A binder for this site on the Bacillus Gp8 protein has to cover a sheet of mixed character. Valines, a methionine and aromatic rings offer nonpolar surface, while nearby carboxylates and exposed backbone groups need water or hydrogen-bonding partners.

Target sequence: MTQDELFEKYNTKLVQHLETFFDGAKVYQDVVQEDESKISTIAHVVFETGGFENLGSINYKQEVTVYYFSENREDLDVLQLKFMNSIKKTGHVCKKTHKDKMQKGNTEFFVDVITFELTRNITNVC

Starting nanobody: QVQLQESGGGLVQAGGSLRLSCTTSGFKSPSGPLSWFRQAPGEEREFVGEIVVGFGLIRYADSVKGRFTISRDNAKNTFYLQMNSLKTEDTAVYYCARSKTLFSHGSDTDDYGPWGQGTQVTVSS

Backbone model:
């Protein structure tokens, strides 16, 4: 298995879980599609892969961050806990979450941005 | 490489208005938030507000809510900070910056860069 195939496998498991957990939301990696004229529903999930920590030998820990953009949800505390538990089956561990409220443009409407800080173990065996 | 340049600073009386601009170069696609910070003499840089490119999501520091407005040019090379009802406490060097991640949930300056050179805003009583 090449290194590219290894990361694709990890990302595929993550994306499938995110799509299921967030009721079929669109999932983006590293980029957000920009169409400001069509930002009427913000139920998107974005993830970014980050840096590595060397754990020794061929083992590394990689940072992964997931962002969920939600409107008018009242179950965000429960959602965060459910996500922290369910994500484990993908080989990711959620270390910390953040909940931030952001304004939709210069309007009086707001979006909740939930950030999930994940790590995953990468074992590189050529 | 992305570069940022602030402009529009100056001297203004309390209660007045001023608009700052941040012009970017080499910048063609959304990647991370675009943010304003400020630094008064002897203080650390303080978060003012940011816009998340792609969603048009905005947040402001509590000290400026209702007085300051962030907007972007349709050309997407420039974003603005409109400052109204200025107070002497708003006197600072204002910086624009890009977040190192898609979203920054704090005000830690280590999560930001590159930075502009800054533009001085002085609010007199």
């Amino acid at each position: 298995m090449t290194q590219d195939e290894l990361f694709e496998k990890y990302n595929t498991k993550l994306v499938q879980h995110l799509e299921t957990f967030f009721d079929g939301a669109k999932v983006y990696q590293d980029v957000v599609q920009e169409d400001e004229s069509k930002i009427s529903t913000i139920a998107h999930v974005v993830f970014e892969t980050g840096g590595f920590e060397n754990l020794g030998s061929i083992n590394y820990k990689q940072e992964v961050t997931v962002y969920y953009f939600s409107e008018n949800r009242e179950d965000l505390d429960v959602l965060q806990l459910k996500f922290m538990n369910s994500i484990k089956k993908t080989g990711h561990v959620c270390k910390k979450t953040h909940k931030d409220k952001m304004q939709k443009g210069n309007t009086e409407f707001f979006v909740d941005v939930i950030t999930f800080e994940l790590t995953r173990n990468i074992t590189n065996v050529c | 490489q992305v570069q940022l340049q602030e402009s529009g600073g100056g001297l203004v009386q309390a209660g007045g208005s001023l608009r700052l601009s941040c012009t970017t170069s080499g910048f063609k696609s959304p990647s991370g938030p675009l943010s304003w910070f400020r630094q008064a003499p002897g203080e650390e840089r303080e978060f003012v507000g940011e816009i998340v490119v792609g969603f048009g999501l905005i947040r402001y520091a509590d000290s400026v809510k209702g007085r300051f407005t962030i907007s972007r040019d349709n050309a997407k090379n420039t974003f603005y900070l409109q400052m109204n009802s200025l107070k002497t406490e708003d006197t600072a060097v204002y910086y624009c910056a890009r977040s190192k991640t898609l979203f920054s949930h704090g005000s830690d300056t280590d999560d930001y860069g590159p930075w502009g050179q800054g533009t001085q805003v002085t609010v007199s009583s």

Every structure and outcome here is computed; none is measured. Residues are numbered sequentially along each chain, not by an antibody scheme.

## Mutant 1: H105P

In the binder's CDR3, His105 rests against target His98 and hydrogen-bonds to it. The modelled interface after H105P is plausibly less stable. Proline finds no steady contact and the binder shifts, perhaps for want of the histidine pairing. The starting design stays.

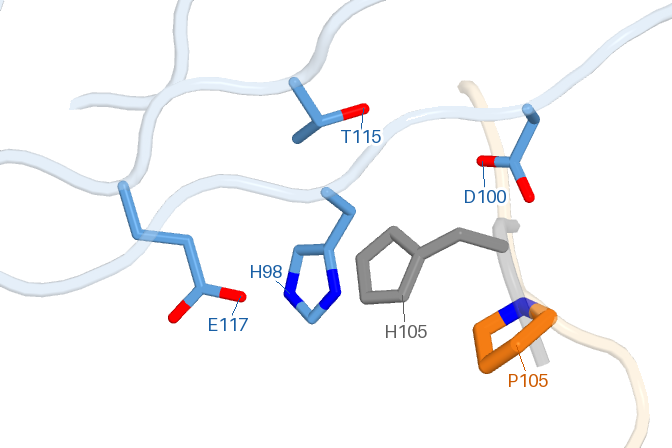
H105P near target His98, Asp100, Thr115 and Glu117, with the old side chain gray, the new one orange and target residues blue. Here and below, any dashes link polar atoms that lie close in one sampled model; some don't hold up in repeat predictions, and the text doesn't count them.

## Mutant 2: G56D

Binder Gly56, in CDR2, shares a backbone hydrogen bond with target Gly105. Judged against the starting design, G56D confers essentially no change in predicted binding and is not kept. Aspartate makes the same bond, which needs no side chain.

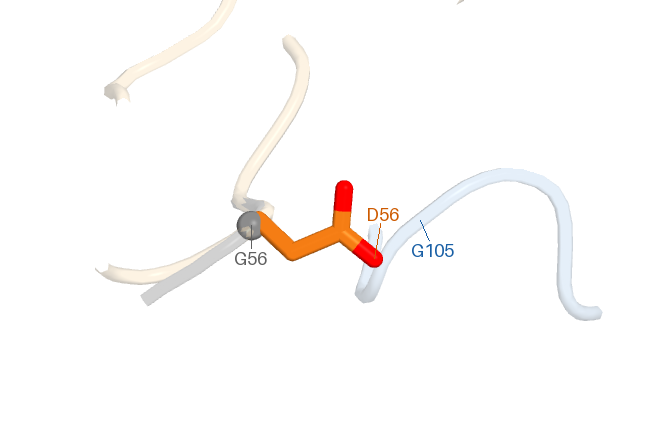
G56D beside target Gly105.

## Mutant 3: F55H/L102Y/F103M/H105A

Binder Phe55 touches target Val32 and Phe69, while binder Leu102, Phe103 and His105 cover a patch including target Val46, Tyr67, Met102 and His98. Replacing all four is predicted to be strongly unfavorable for binding. No reliable binding geometry emerges, so contacts cannot assign the blame. The set is dropped.

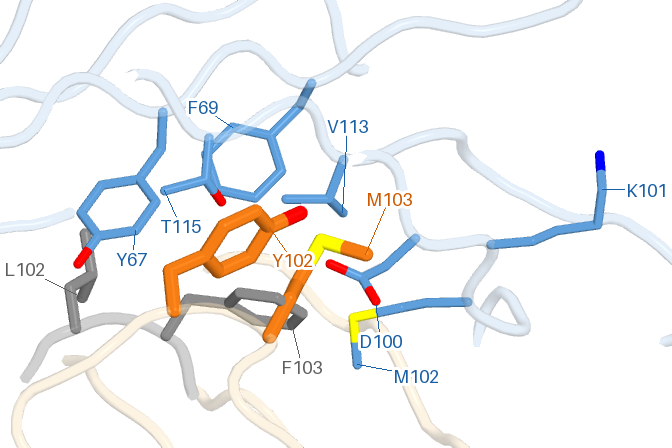
L102Y/F103M laid onto the earlier pose, near target Tyr67, Phe69, Met102 and Val113.

## Mutant 4: L57M

Leu57 of CDR2 nestles among target Phe69, Met102, Lys104 and Val111. L57M is expected to render the binder less sticky toward the target. Its placement becomes uncertain; possibly branched leucine fills this niche better than flexible methionine. Leucine stays.

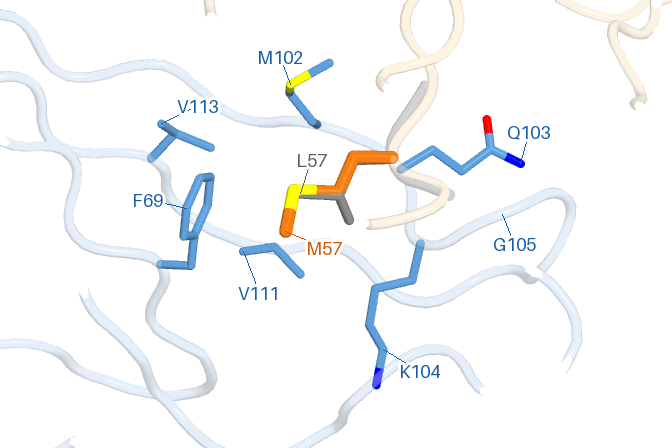
L57M among target Phe69, Met102, Lys104 and Val111.

## Mutant 5: L102F

Leu102 of CDR3 lies against target Val46, Glu48 and Tyr67. Relative to the starting design, L102F strengthens the predicted association. Phenylalanine retains those contacts and a backbone hydrogen bond to the glutamate, and also reaches target Val32 and Phe69. Its broad ring probably covers more nonpolar surface. This mutant becomes the best design so far.

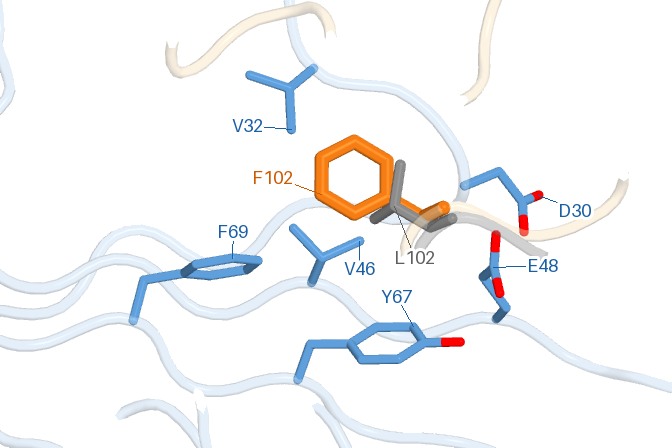
L102F with target Val32, Val46, Glu48, Tyr67 and Phe69.

## Mutant 6: L57M/I58V/T101Q/F102P

Binder Leu57 and Phe102 both touch target Phe69, binder Ile58 pairs its backbone with target Gln103, and binder Thr101 grazes target Glu48 and Tyr67. The computed interface after these mutations is plausibly much less stable, and none is kept. The binder cannot be placed with confidence. L57M is already unfavorable alone, and proline may add to the cost by removing an aromatic ring and a backbone NH.

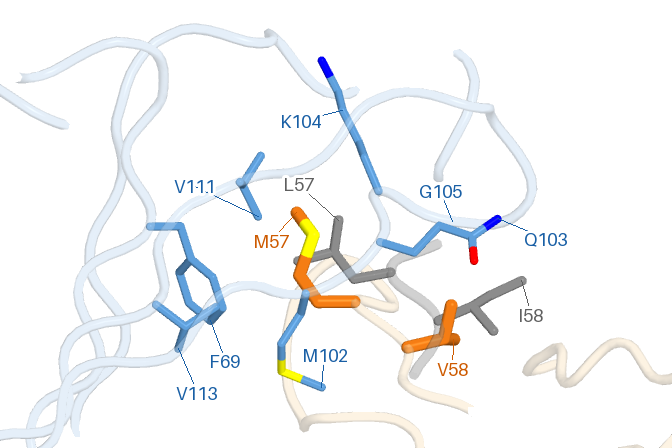
L57M/I58V near target Phe69, Met102, Gln103 and Gly105.

## Mutant 7: H105K

Binder His105 still leans on target His98. Judged against the best design so far, H105K confers greatly diminished predicted binding. Lysine has no lasting partner, the binder moves, and its Phe103 loses target Asp100. A flexible, charged chain seems a poor substitute for a compact ring, and histidine stays.

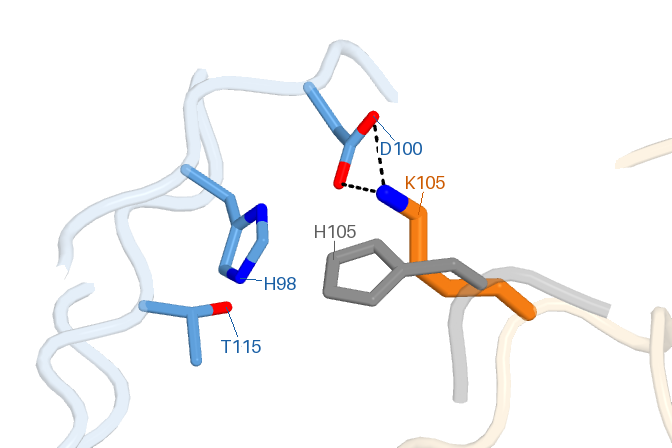
H105K near target His98, Asp100 and Thr115.

## Mutant 8: G54A/F55G/F102L/F103I

Binder Gly54 skims target Val32, Glu34 and Glu36, while the three phenylalanines cover the sheet around target Val46, Tyr67 and Phe69. The combination is computed to be unfavorable for binding and is discarded. In a shifted pose, binder Ala54 and Gly55 lack steady contacts, though Leu102 and Ile103 still meet the sheet. Losing three rings probably thins the packing.

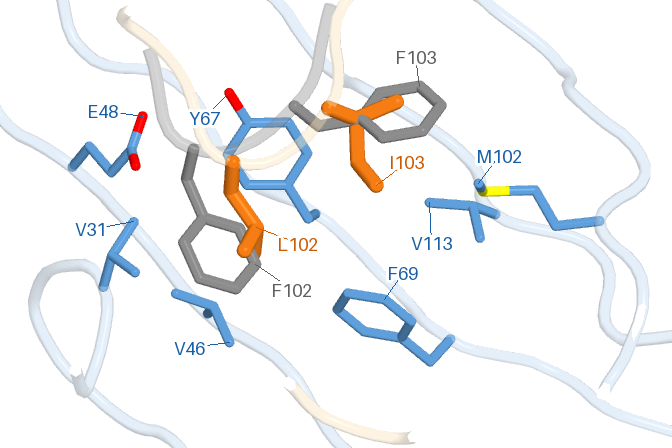
F102L/F103I with target Val31, Val46, Tyr67, Phe69, Met102 and Val113.

## Mutant 9: G54A/G56D/T101R/H105P

Binder Gly54 and Thr101 only brush the target, while binder Gly56 and His105 engage target Gly105 and His98, respectively. Together, the mutations are predicted to make the binder stickier, and all four are carried forward.

The alanine packs against target Val32, the aspartate preserves the backbone bond, the arginine hydrogen-bonds to target Tyr67, and the proline meets target His98 and Thr115. Binder Phe102 gives up its packing against target Glu48. No single mutation can take the credit, but since H105P is unfavorable in the starting design, its fit apparently depends on its neighbors.

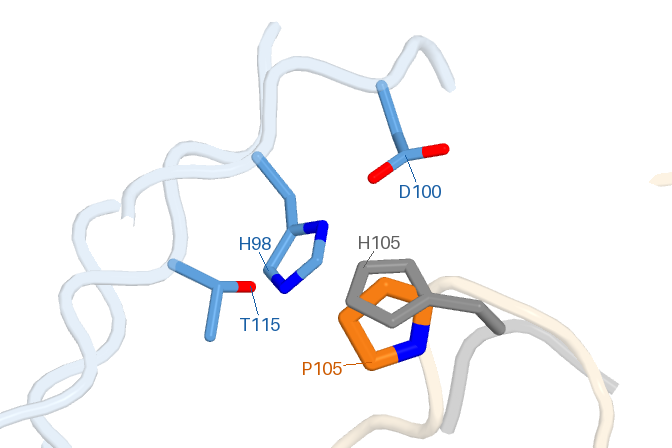
H105P near target His98, Asp100 and Thr115.

## Mutant 10: S29D/E50D/L57Y/F103P

Binder Ser29 and Glu50 lightly touch target Glu34 and Met102, respectively. Binder Leu57 fills its niche, and binder Phe103 contacts target Tyr67, Asp100, Met102 and Val113. Relative to the best design so far, this set greatly weakens the predicted association and is dropped.

Tyrosine keeps leucine's partners, but proline hardly reaches target Tyr67, and binder Arg101 loses its hydrogen bond. Disrupted CDR3 packing probably outweighs a new contact from binder Asp29 to target Val31 and a salt bridge from binder Arg59 to target Asp100.

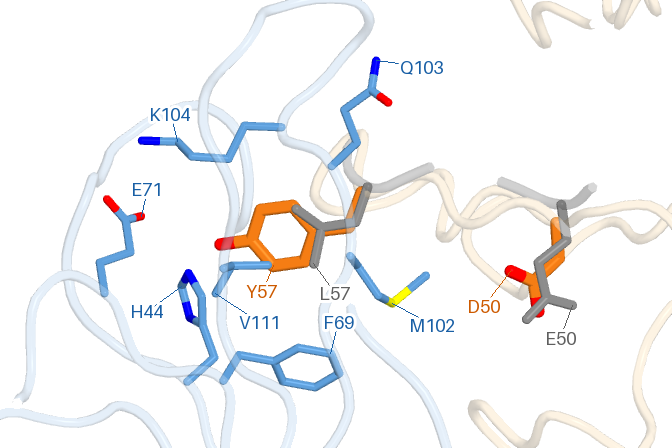
L57Y/E50D near target His44, Phe69, Met102 and Lys104.

## Mutant 11: F102L

Binder Phe102 now covers target Val32, Val46, Tyr67 and Phe69. The modelled interface after F102L is plausibly about as stable as before. Leucine trades target Val32 for Val31, and binder Ala54 and Asn74 lose contacts. Phenylalanine's earlier advantage thus seems to depend on context, in a way the contacts do not explain. It is retained.

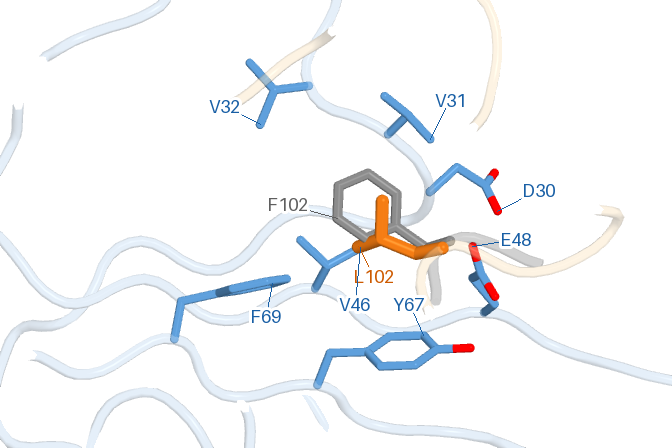
F102L with target Val31, Val32, Val46, Tyr67 and Phe69.

## Mutant 12: F103I

Binder Phe103 spans target Tyr67, Asp100, Met102 and Val113. Judged against the best design so far, F103I confers diminished binding in the prediction. Of those partners isoleucine keeps only the tyrosine, adding target Phe69, while binder Asn74, Arg101 and Pro105 lose contacts. The shorter side chain probably cannot bridge this patch, and phenylalanine stays.

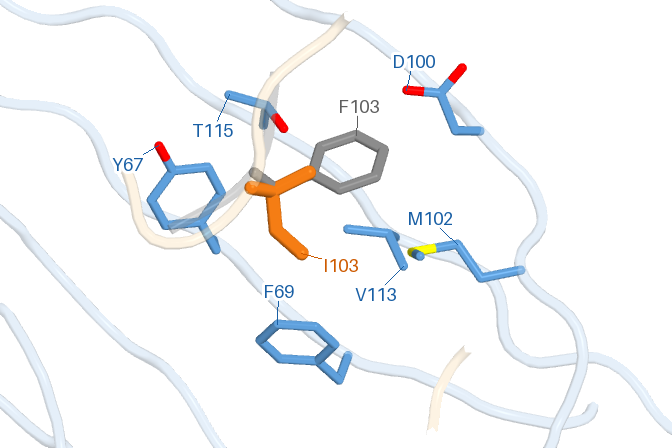
F103I with target Tyr67, Phe69, Asp100, Met102 and Val113.

## Mutant 13: D56G/L57Q/F102N/F103P

Binder Asp56 bonds to the backbone of target Gly105, and binder Leu57, Phe102 and Phe103 cover the nonpolar center. These mutations are expected to be highly unfavorable for binding and are not kept. No dependable pose results, plausibly because two polar amides and a proline cannot replace that hydrophobic cover.

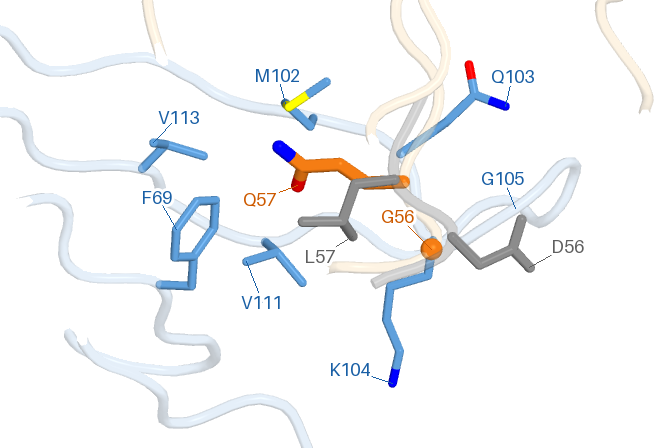
L57Q/D56G laid onto the earlier pose, near target Phe69, Met102, Gly105 and Val111.

## Mutant 14: F102M

Binder Phe102 sits against target Val32, Val46, Tyr67 and Phe69. F102M is computed to leave the binder less sticky and is set aside. Methionine touches the same residues as leucine in mutant 11, but binder Asn74 and Phe103 lose hydrogen bonds and binder Pro105 leaves target His98. Its flexibility may brace the loop less well.

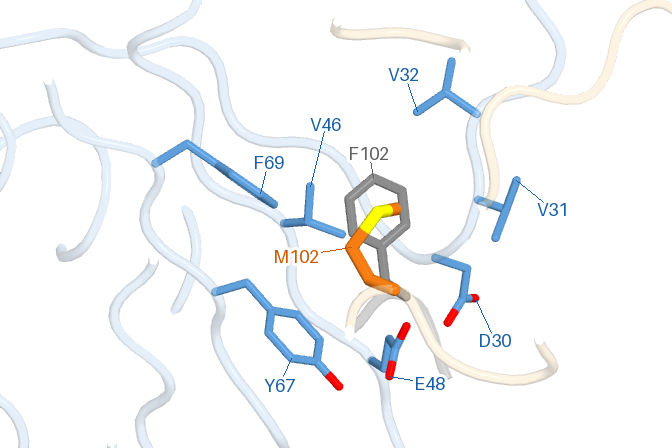
F102M with target Val31, Val32, Val46, Tyr67 and Phe69.

## Mutant 15: K28T

Lys28, in CDR1, has no persistent target contact. Relative to the best design so far, K28T scarcely alters the predicted association and is not adopted. Although binder Ser31 gains a contact with target Val31, threonine itself has no steady partner, which likely explains the indifference.

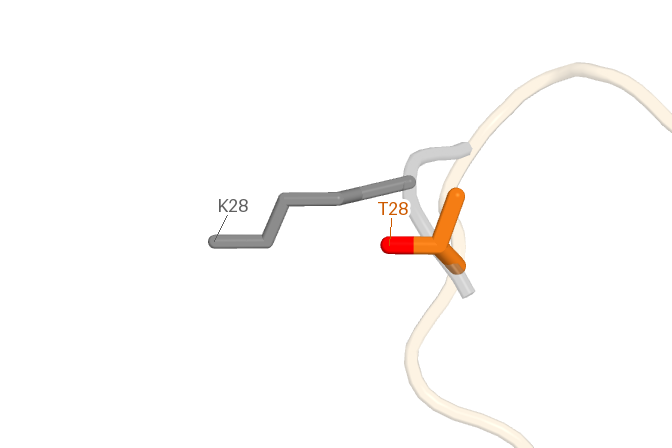
K28T, with no target residue close enough to draw.

## The resulting design

The best design overall is mutant 9, which carries G54A/G56D/T101R/L102F/H105P. It is predicted to bind far better than the start, with moderate confidence in the modelled interface.

Final sequence: QVQLQESGGGLVQAGGSLRLSCTTSGFKSPSGPLSWFRQAPGEEREFVGEIVVAFDLIRYADSVKGRFTISRDNAKNTFYLQMNSLKTEDTAVYYCARSKRFFSPGSDTDDYGPWGQGTQVTVSS

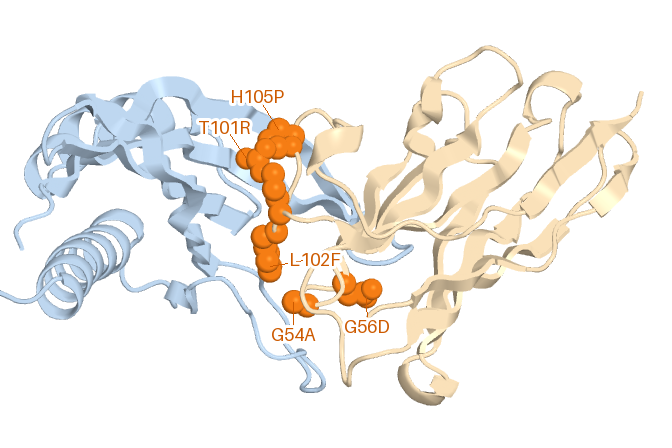
The final complex, with the target pale blue, the binder pale orange and side chains that differ from the start as orange spheres.

The predictions favor a hydrophobic center built from binder positions 55, 57, 102 and 103, laid over target Val46, Tyr67, Phe69 and Met102. Shape matters: they prefer leucine to methionine at 57 and phenylalanine to isoleucine at 103. Phenylalanine suits 102, although leucine matches it in the final setting. Phenylalanine also packs broadly at 55, but is never changed alone.

Around this center, the favored design pairs the backbone of binder positions 56 and 58 with target Gly105 and Gln103, and sets binder Arg72 and Asn74 against target Glu34. Binder Ala54, Asp56, Arg101 and Pro105 are favored as a group. The predictions discourage lysine at binder position 105, methionine at 102, and combinations that put glycine, proline or polar amides in place of the central hydrophobic residues.